Researcher: The binder covers a patch of strands, loops and helix residues on the bacterial UPF0102 protein GX474_08500, a surface that mixes aromatic, aliphatic and polar groups.

The target sequence is: MPTFVHREESMEGKKRDTLKTGRRGEELAVNYLKSKGFQIFHTNWRAGHKELDIVAGKDGTIHFIEVRSRSRGSIVSPEQTVDRSKQRMVMAAARIYMARYNIRAEARFDVMALVFGPEGTEGSDYELKYIPDAFTLLL

The starting design, a helical minibinder of 78 residues, is: HMTEEEKLKQALGFIYIALRIKLIELQEEAEEYGLTEEEVKKKADEIYDEIAEQYMAQVETEENKEAVKKFVEEKRAQ

Backbone model:
Amino acid sequence: MPTFVHREESMEGKKRDTLKTGRRGEELAVNYLKSKGFQIFHTNWRAGHKELDIVAGKDGTIHFIEVRSRSRGSIVSPEQTVDRSKQRMVMAAARIYMARYNIRAEARFDVMALVFGPEGTEGSDYELKYIPDAFTLLL
Amino acid sequence: HMTEEEKLKQALGFIYIALRIKLIELQEEAEEYGLTEEEVKKKADEIYDEIAEQYMAQVETEENKEAVKKFVEEKRAQ
């Protein structure tokens, strides 16, 4: 998947809607993963206060994919916003998931980073970067 | 790059995981909403059928499509 999928013109995209951007980011991430041969098991999975953005499988491995997004021009990279505390919470949620469904597959923790154009509107320009095994980079 | 044999092994493994997820969630739904045994069986059959169709599409040869279908039917019978 290239970092840019498509571009649309927007006359009024001068502000960001974090909720709209987050939902769009998850949809784009799912579509990207499907195009790469992943099987999507869950999106937005919750158990109590534990959350997992995307749970998917490929090549005998179960993947827990955190979706991060930001506006272009921000000095903070989406992949840099997954701090150590958040990583531990995601890993704890993954353990609950695997126990609940009695899954014994190898687990990986990935990041899907999205950067939206200056307007951040639906159908606007975006970059998508899939970072496999991303949590090990912060150890 | 994957052989048909490797594709089949991967599909069968994911069928197993997908069935566990969906059937456990069905059991939880049944307990929460008081579904009858008949309603549960109907929903379970729908799950098996959907999973079979989905994973038959992931292999190319008719032999492997039949192997997927047979694997799902074996799990249904358990």

Modeller: All the structures and outcomes here are computed, with nothing measured at the bench. Each candidate is compared with the reference, meaning the best design so far.

Researcher: The first candidate changes phenylalanine 14 to arginine. In the binder's first helix, Phe14 rests against the target's Gln39, Phe41, Gly57 and Lys58. Should we expect worse binding?

Modeller: Yes, it is predicted to be worse than the reference. Arg14 cannot be placed reliably, but a long, charged chain may be a poor substitute for the ring's packing.

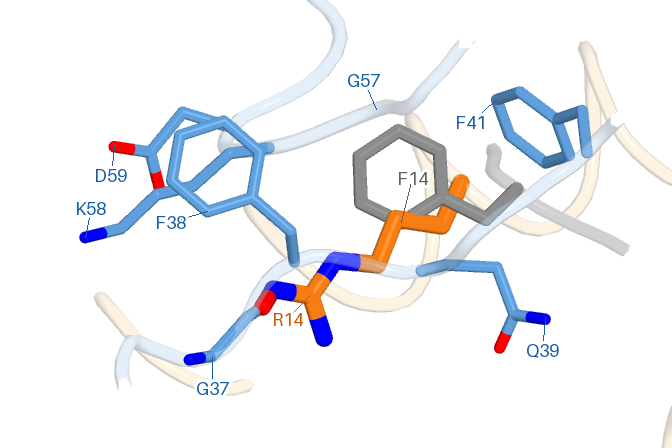
Phenylalanine 14 to arginine, with the old side chain gray, the new one orange, and target residues including Gln39, Phe41, Gly57 and Lys58 blue. Dashes in these pictures mark polar contacts in a single prediction; the text goes by what most predictions agree on, which may be fewer bonds.

Researcher: In the binder's second helix, Gln54 hydrogen-bonds to target Gln39. Would glutamine 54 to threonine make the modelled complex more or less stable?

Modeller: About equally stable, by prediction. Thr54 makes no consistent contact with the target, while binder Gln10 gains a hydrogen bond to the backbone of target Gly37. The lost bond may be minor, or offset.

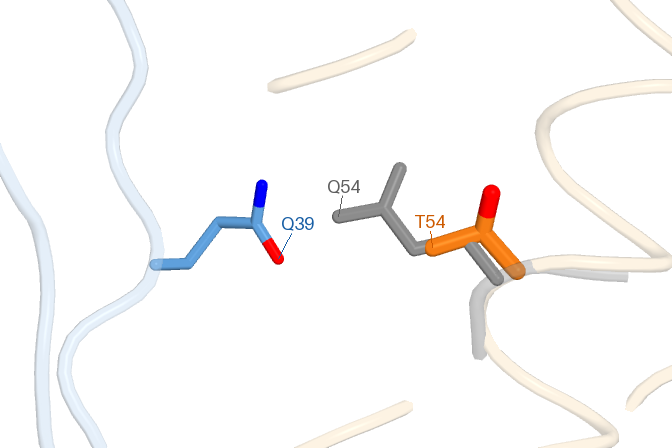
Glutamine 54 to threonine, beside target Gln39.

Researcher: Ile21, in the binder's first helix, packs against the target's Phe41, His42 and Tyr101. Is isoleucine 21 to tyrosine predicted to give a better binder?

Modeller: No, it is predicted to be worse. The pose is uncertain, so I can only infer that tyrosine is too bulky to sit among those rings.

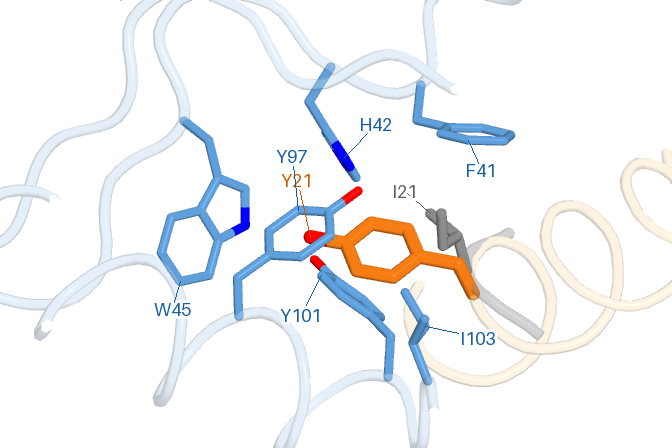
Isoleucine 21 to tyrosine, laid onto the reference pose near target Phe41, His42, Tyr97 and Tyr101.

Researcher: Binder Gln58 also hydrogen-bonds to target Gln39 from the second helix. Does glutamine 58 to asparagine sacrifice predicted binding strength?

Modeller: No, predicted strength is preserved. The shorter amide has no lasting target contact, which suggests that this bond contributes little.

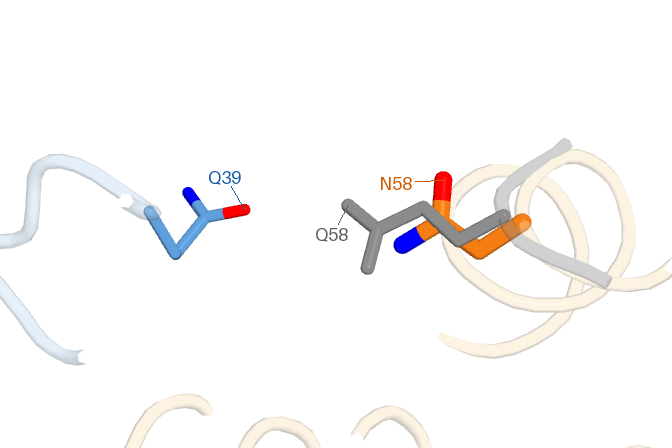
Glutamine 58 to asparagine, beside target Gln39.

Researcher: Back at binder Gln54 and its bond to target Gln39, should we expect glutamine 54 to leucine to weaken binding?

Modeller: No, it is predicted to be about the same as the reference. Leu54 only grazes Gln39 and its side chain cannot hydrogen-bond, so this bond looks dispensable too.

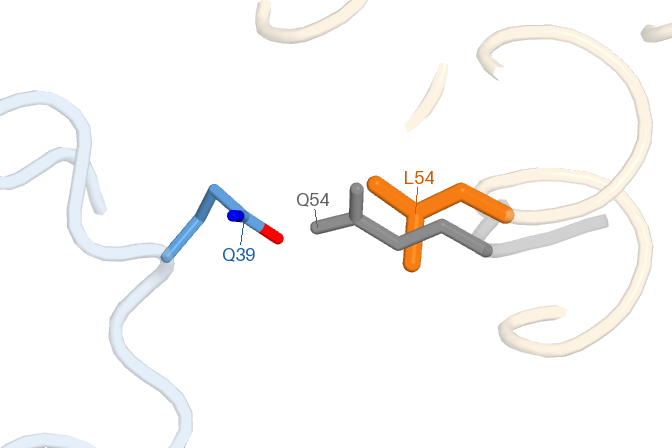
Glutamine 54 to leucine, beside target Gln39.

Researcher: Gln10, in the binder's first helix, just brushes the target's Asp59 and Gly60. With glutamine 10 to asparagine, is the modelled complex more or less stable?

Modeller: Its computed stability is about equal. Asn10 hydrogen-bonds to the backbone of target Asp59, with no evident benefit. The starting design remains the reference.

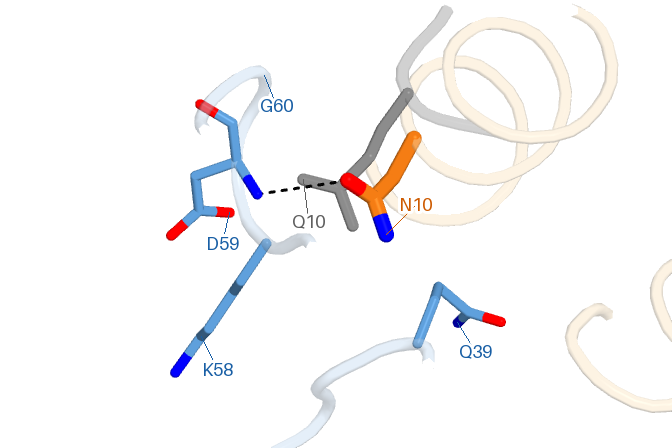
Glutamine 10 to asparagine, near target Lys58, Asp59 and Gly60.

Researcher: Binder Glu25, in the first helix, hydrogen-bonds to target His42 and Tyr101 and leans on that tyrosine. Is glutamate 25 to isoleucine predicted to be better?

Modeller: No, predicted worse. No dependable pose emerges, but a hydrocarbon side chain cannot accept those hydrogen bonds, which may explain the loss.

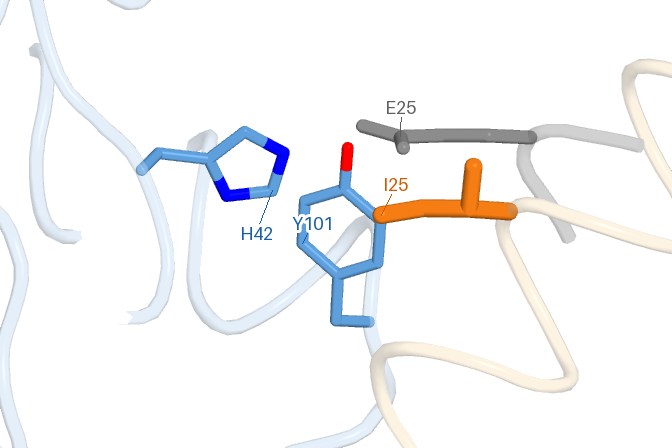
Glutamate 25 to isoleucine, with target His42 and Tyr101.

Researcher: Phenylalanine 14 to asparagine removes the binder's ring from target Gln39, Phe41, Gly57 and Lys58. Does that sacrifice computed strength?

Modeller: No, predicted strength improves, and this candidate becomes the reference. Asn14 hydrogen-bonds to the backbone of target Gly60. Binder Tyr16 gains a bond to the backbone of target Arg104, binder Ile17 meets target Ala105, and binder Ile21 trades target His42 for Ile103. A small amide probably suits the loop's exposed backbone and lets the helix settle differently.

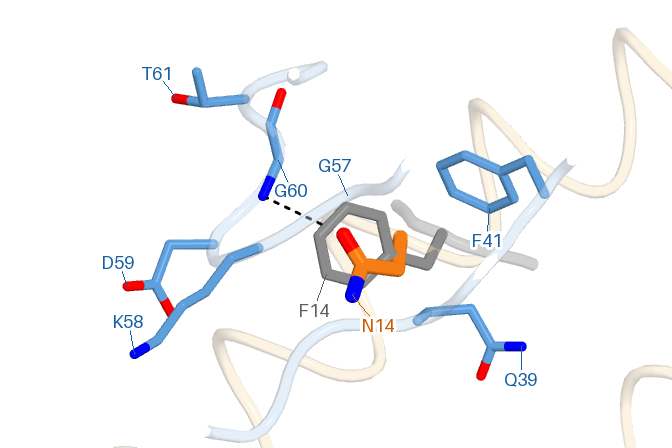
Phenylalanine 14 to asparagine, among target Gln39, Phe41, Gly57, Lys58 and Gly60.

Researcher: Binder Ile21 now sits against target Phe41, Tyr97, Tyr101 and Ile103. Is isoleucine 21 to arginine expected to bind worse than this reference?

Modeller: Yes, the prediction is far worse. Arg21 has no trustworthy placement, though burying a charge among those largely nonpolar side chains is likely to be costly.

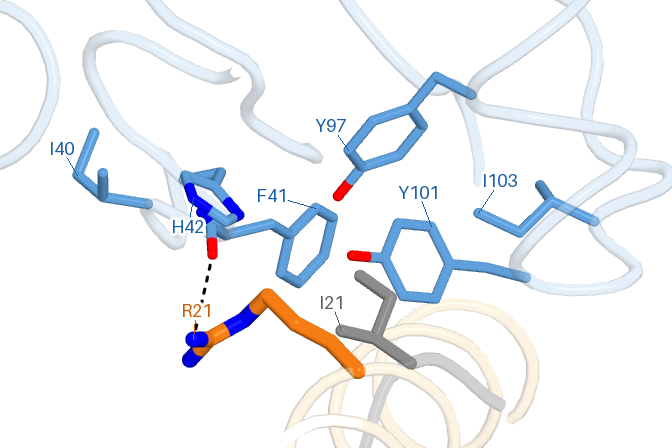
Isoleucine 21 to arginine, with target Phe41, Tyr97, Tyr101 and Ile103.

Researcher: Against that same cluster, would isoleucine 21 to tyrosine make the modelled complex more or less stable, now that the binder carries Asn14?

Modeller: Far less stable, by prediction, and again the pose is unresolved. Tyrosine loses in both backgrounds, suggesting that the site favors a compact, nonpolar side chain.

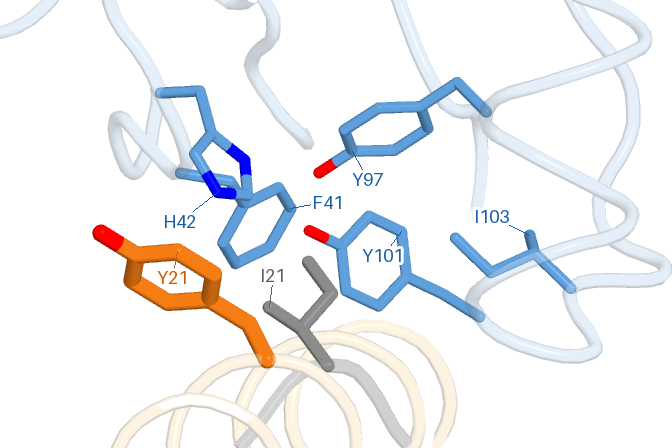
Isoleucine 21 to tyrosine, with target Phe41, Tyr97, Tyr101 and Ile103.

Researcher: Binder Glu25 still bonds to target His42 and Tyr101. Is glutamate 25 to arginine predicted to make the better binder?

Modeller: No, it is predicted to be far worse, and its contacts are too uncertain to describe. Like isoleucine, arginine lacks glutamate's acceptor oxygens, and its charge may also repel target Arg100.

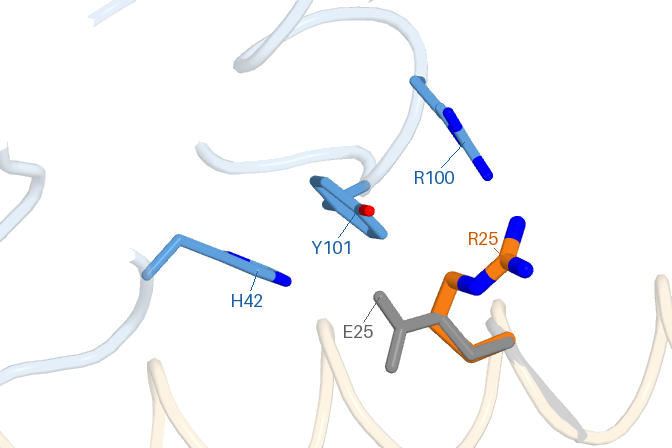
Glutamate 25 to arginine, laid onto the reference pose beside target His42, Arg100 and Tyr101.

Researcher: Arg20, in the binder's first helix, lies against target Asn102. Does arginine 20 to serine give up predicted strength?

Modeller: No, computed strength improves, so Ser20 joins Asn14 in the reference. Ser20 hydrogen-bonds to the backbone of target Tyr101. Binder Asn14 gains a bond to the backbone of target Gly57, while binder Tyr16 loses its bond to target Arg104. A short hydroxyl side chain plausibly lets the helix lie closer to the target's backbone.

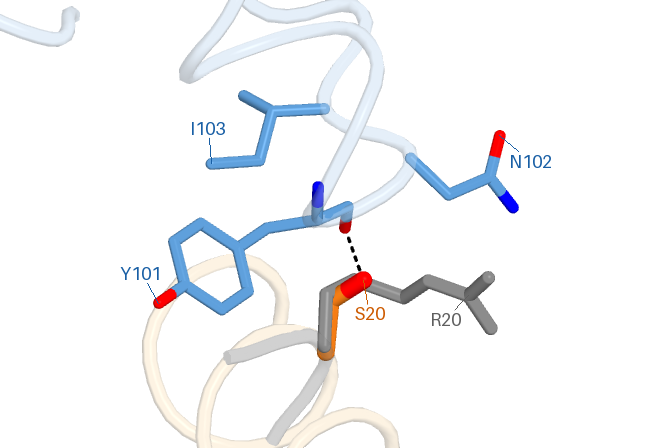
Arginine 20 to serine, beside target Tyr101, Asn102 and Ile103.

Researcher: Binder Ile17, on the same helix, nestles among target Phe41, Gly60, Ile62, Ile103 and Ala105. Should we expect worse binding from isoleucine 17 to histidine?

Modeller: Yes, it is predicted to be far worse than the reference. His17 keeps those neighbors except Ile62. Binder Asn14 comes against target Gln39 and loses its bond to the Gly60 backbone. A flat, polar ring probably fits this greasy hollow poorly and disturbs the bonding nearby.

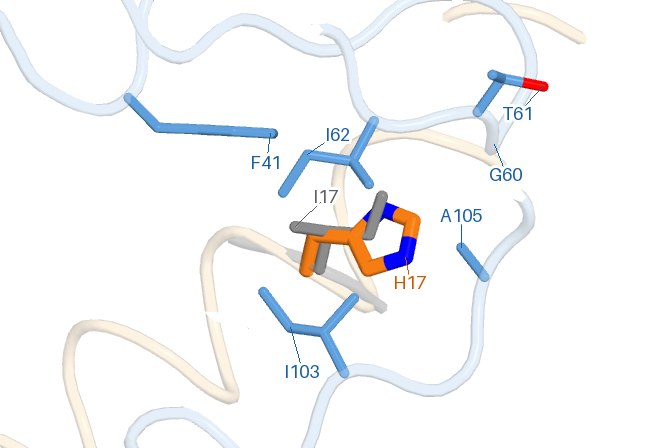
Isoleucine 17 to histidine, among target Phe41, Gly60, Ile62, Ile103 and Ala105.

Researcher: Binder Gln10 now touches target Gly37 and hydrogen-bonds to its backbone. If glutamine 10 to asparagine goes into this reference, is the modelled complex more or less stable?

Modeller: Far more stable, by prediction, and the mutation is carried forward. Asn10 bonds to the backbones of target Gly37 and Asp59, and binder Tyr55 gains a hydrogen bond to target Gln39. The same mutation is neutral in the starting design, so Asn14, Ser20 or both may position the shorter amide to bridge these target loops.

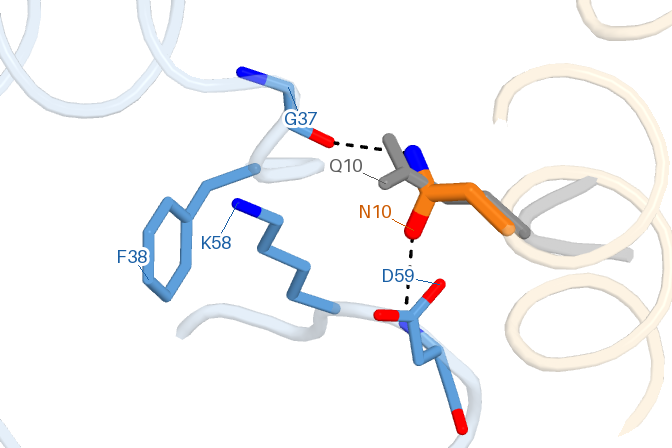
Glutamine 10 to asparagine, with target Gly37, Phe38, Lys58 and Asp59.

Researcher: Tyr55, in the binder's second helix, presses on target Gln39 as well as bonding to it. Is tyrosine 55 to asparagine predicted to be better?

Modeller: No, predicted comparable, so Tyr55 stays. Asn55 hardly reaches Gln39, and binder Gln54 and Gln58 lose their bonds to it. New packing may compensate: binder Asn10, Asn14 and Ile21 meet target Lys58, Gln39 and Tyr97, respectively.

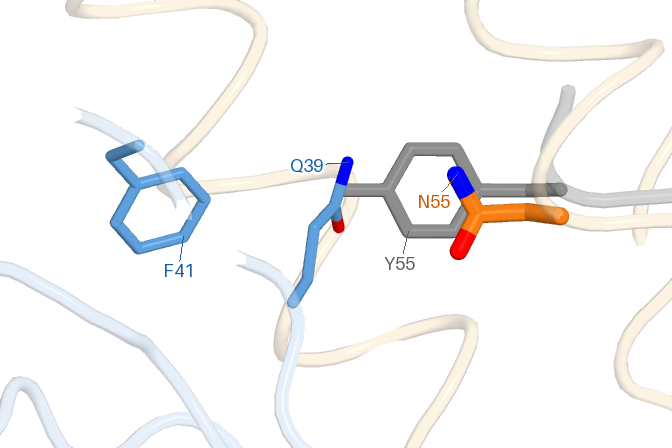
Tyrosine 55 to asparagine, near target Gln39 and Phe41.

Researcher: Ile24, in the binder's first helix, rests on target Tyr101. Does isoleucine 24 to threonine sacrifice modelled strength?

Modeller: No, predicted strength is preserved, and the reference is unchanged. Thr24 still rests on Tyr101, although binder Ser20 loses its bond to that residue's backbone. A smaller branched side chain seems sufficient here.

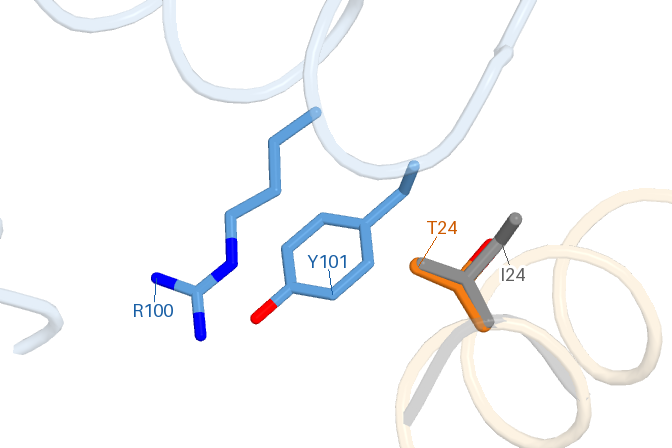
Isoleucine 24 to threonine, beside target Arg100 and Tyr101.

Researcher: Binder Asn10 links the backbones of target Gly37 and Asp59. Is asparagine 10 to histidine expected to bind worse?

Modeller: Yes, far worse in the prediction. His10 touches and hydrogen-bonds to Asp59, but the backbone bridge is gone, and binder Tyr55 and Gln58 lose their bonds to target Gln39. The ring probably cannot reproduce the amide's geometry.

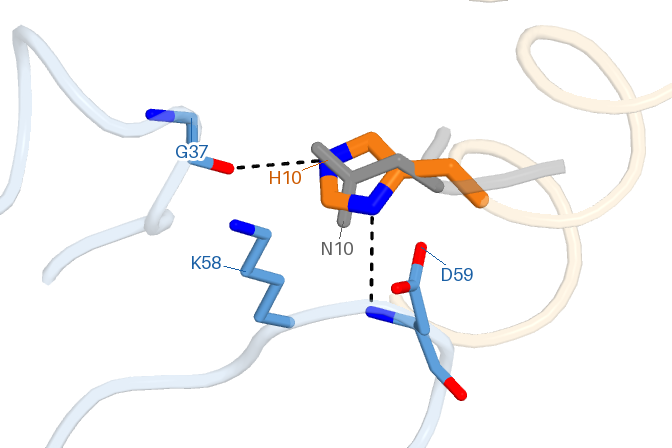
Asparagine 10 to histidine, with target Gly37, Lys58 and Asp59.

Researcher: And would asparagine 10 to threonine, replacing that same bridging residue, leave the modelled complex more or less stable?

Modeller: Its computed stability is far lower. Thr10 hydrogen-bonds to target Asp59 without the backbone bridge, and binder Tyr55 loses its bond to target Gln39. Threonine is likely too short to span the loops.

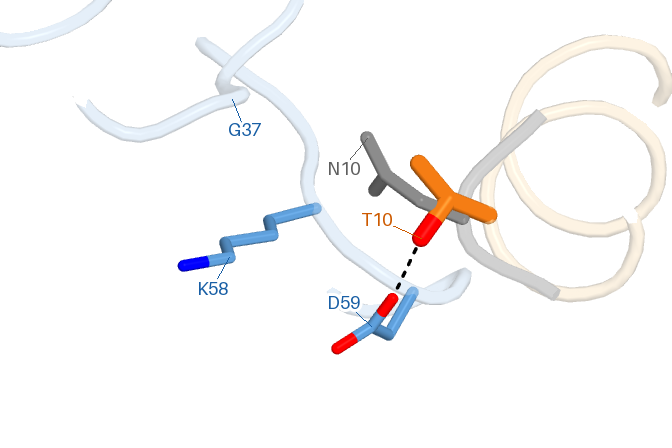
Asparagine 10 to threonine, with target Gly37, Lys58 and Asp59.

Researcher: Which design is best overall?

Modeller: The one combining phenylalanine 14 to asparagine, arginine 20 to serine and glutamine 10 to asparagine. It is predicted to bind far better than the start, with a confidently modelled interface.

Its sequence is: HMTEEEKLKNALGNIYIALSIKLIELQEEAEEYGLTEEEVKKKADEIYDEIAEQYMAQVETEENKEAVKKFVEEKRAQ

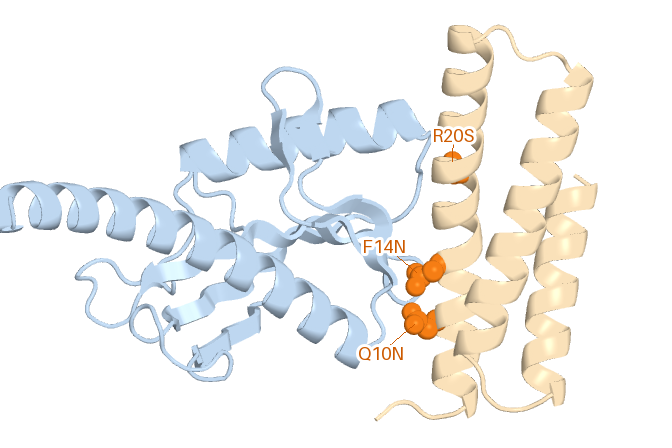
The whole final complex, with the target pale blue, the binder pale orange and the side chains that differ from the start as orange spheres.

Researcher: So what does this target want from a binder?

Modeller: The predictions favor a helix with compact, nonpolar side chains in the middle of its binding face and short, polar ones reaching the target's backbone. Binder Ile17 and Ile21 cover the patch formed by target Phe41, Ile62, Tyr101, Ile103 and Ala105. Binder Asn10 bonds to the target's backbone at Gly37 and Asp59, Asn14 at Gly57, Lys58 and Gly60, and Ser20 at Tyr101 and Asn102. The benefit of Asn10 appears only in the design already carrying Asn14 and Ser20. Binder position 25 favors glutamate, probably as an acceptor for target His42.

Binder positions 24, 54, 55 and 58 tolerate the mutations tried, while the salt bridge from binder Glu28 to target Arg100 is untested. In the binder, the predictions argue against histidine or threonine at 10, phenylalanine or arginine at 14, histidine at 17, arginine at 20, tyrosine or arginine at 21, and isoleucine or arginine at 25.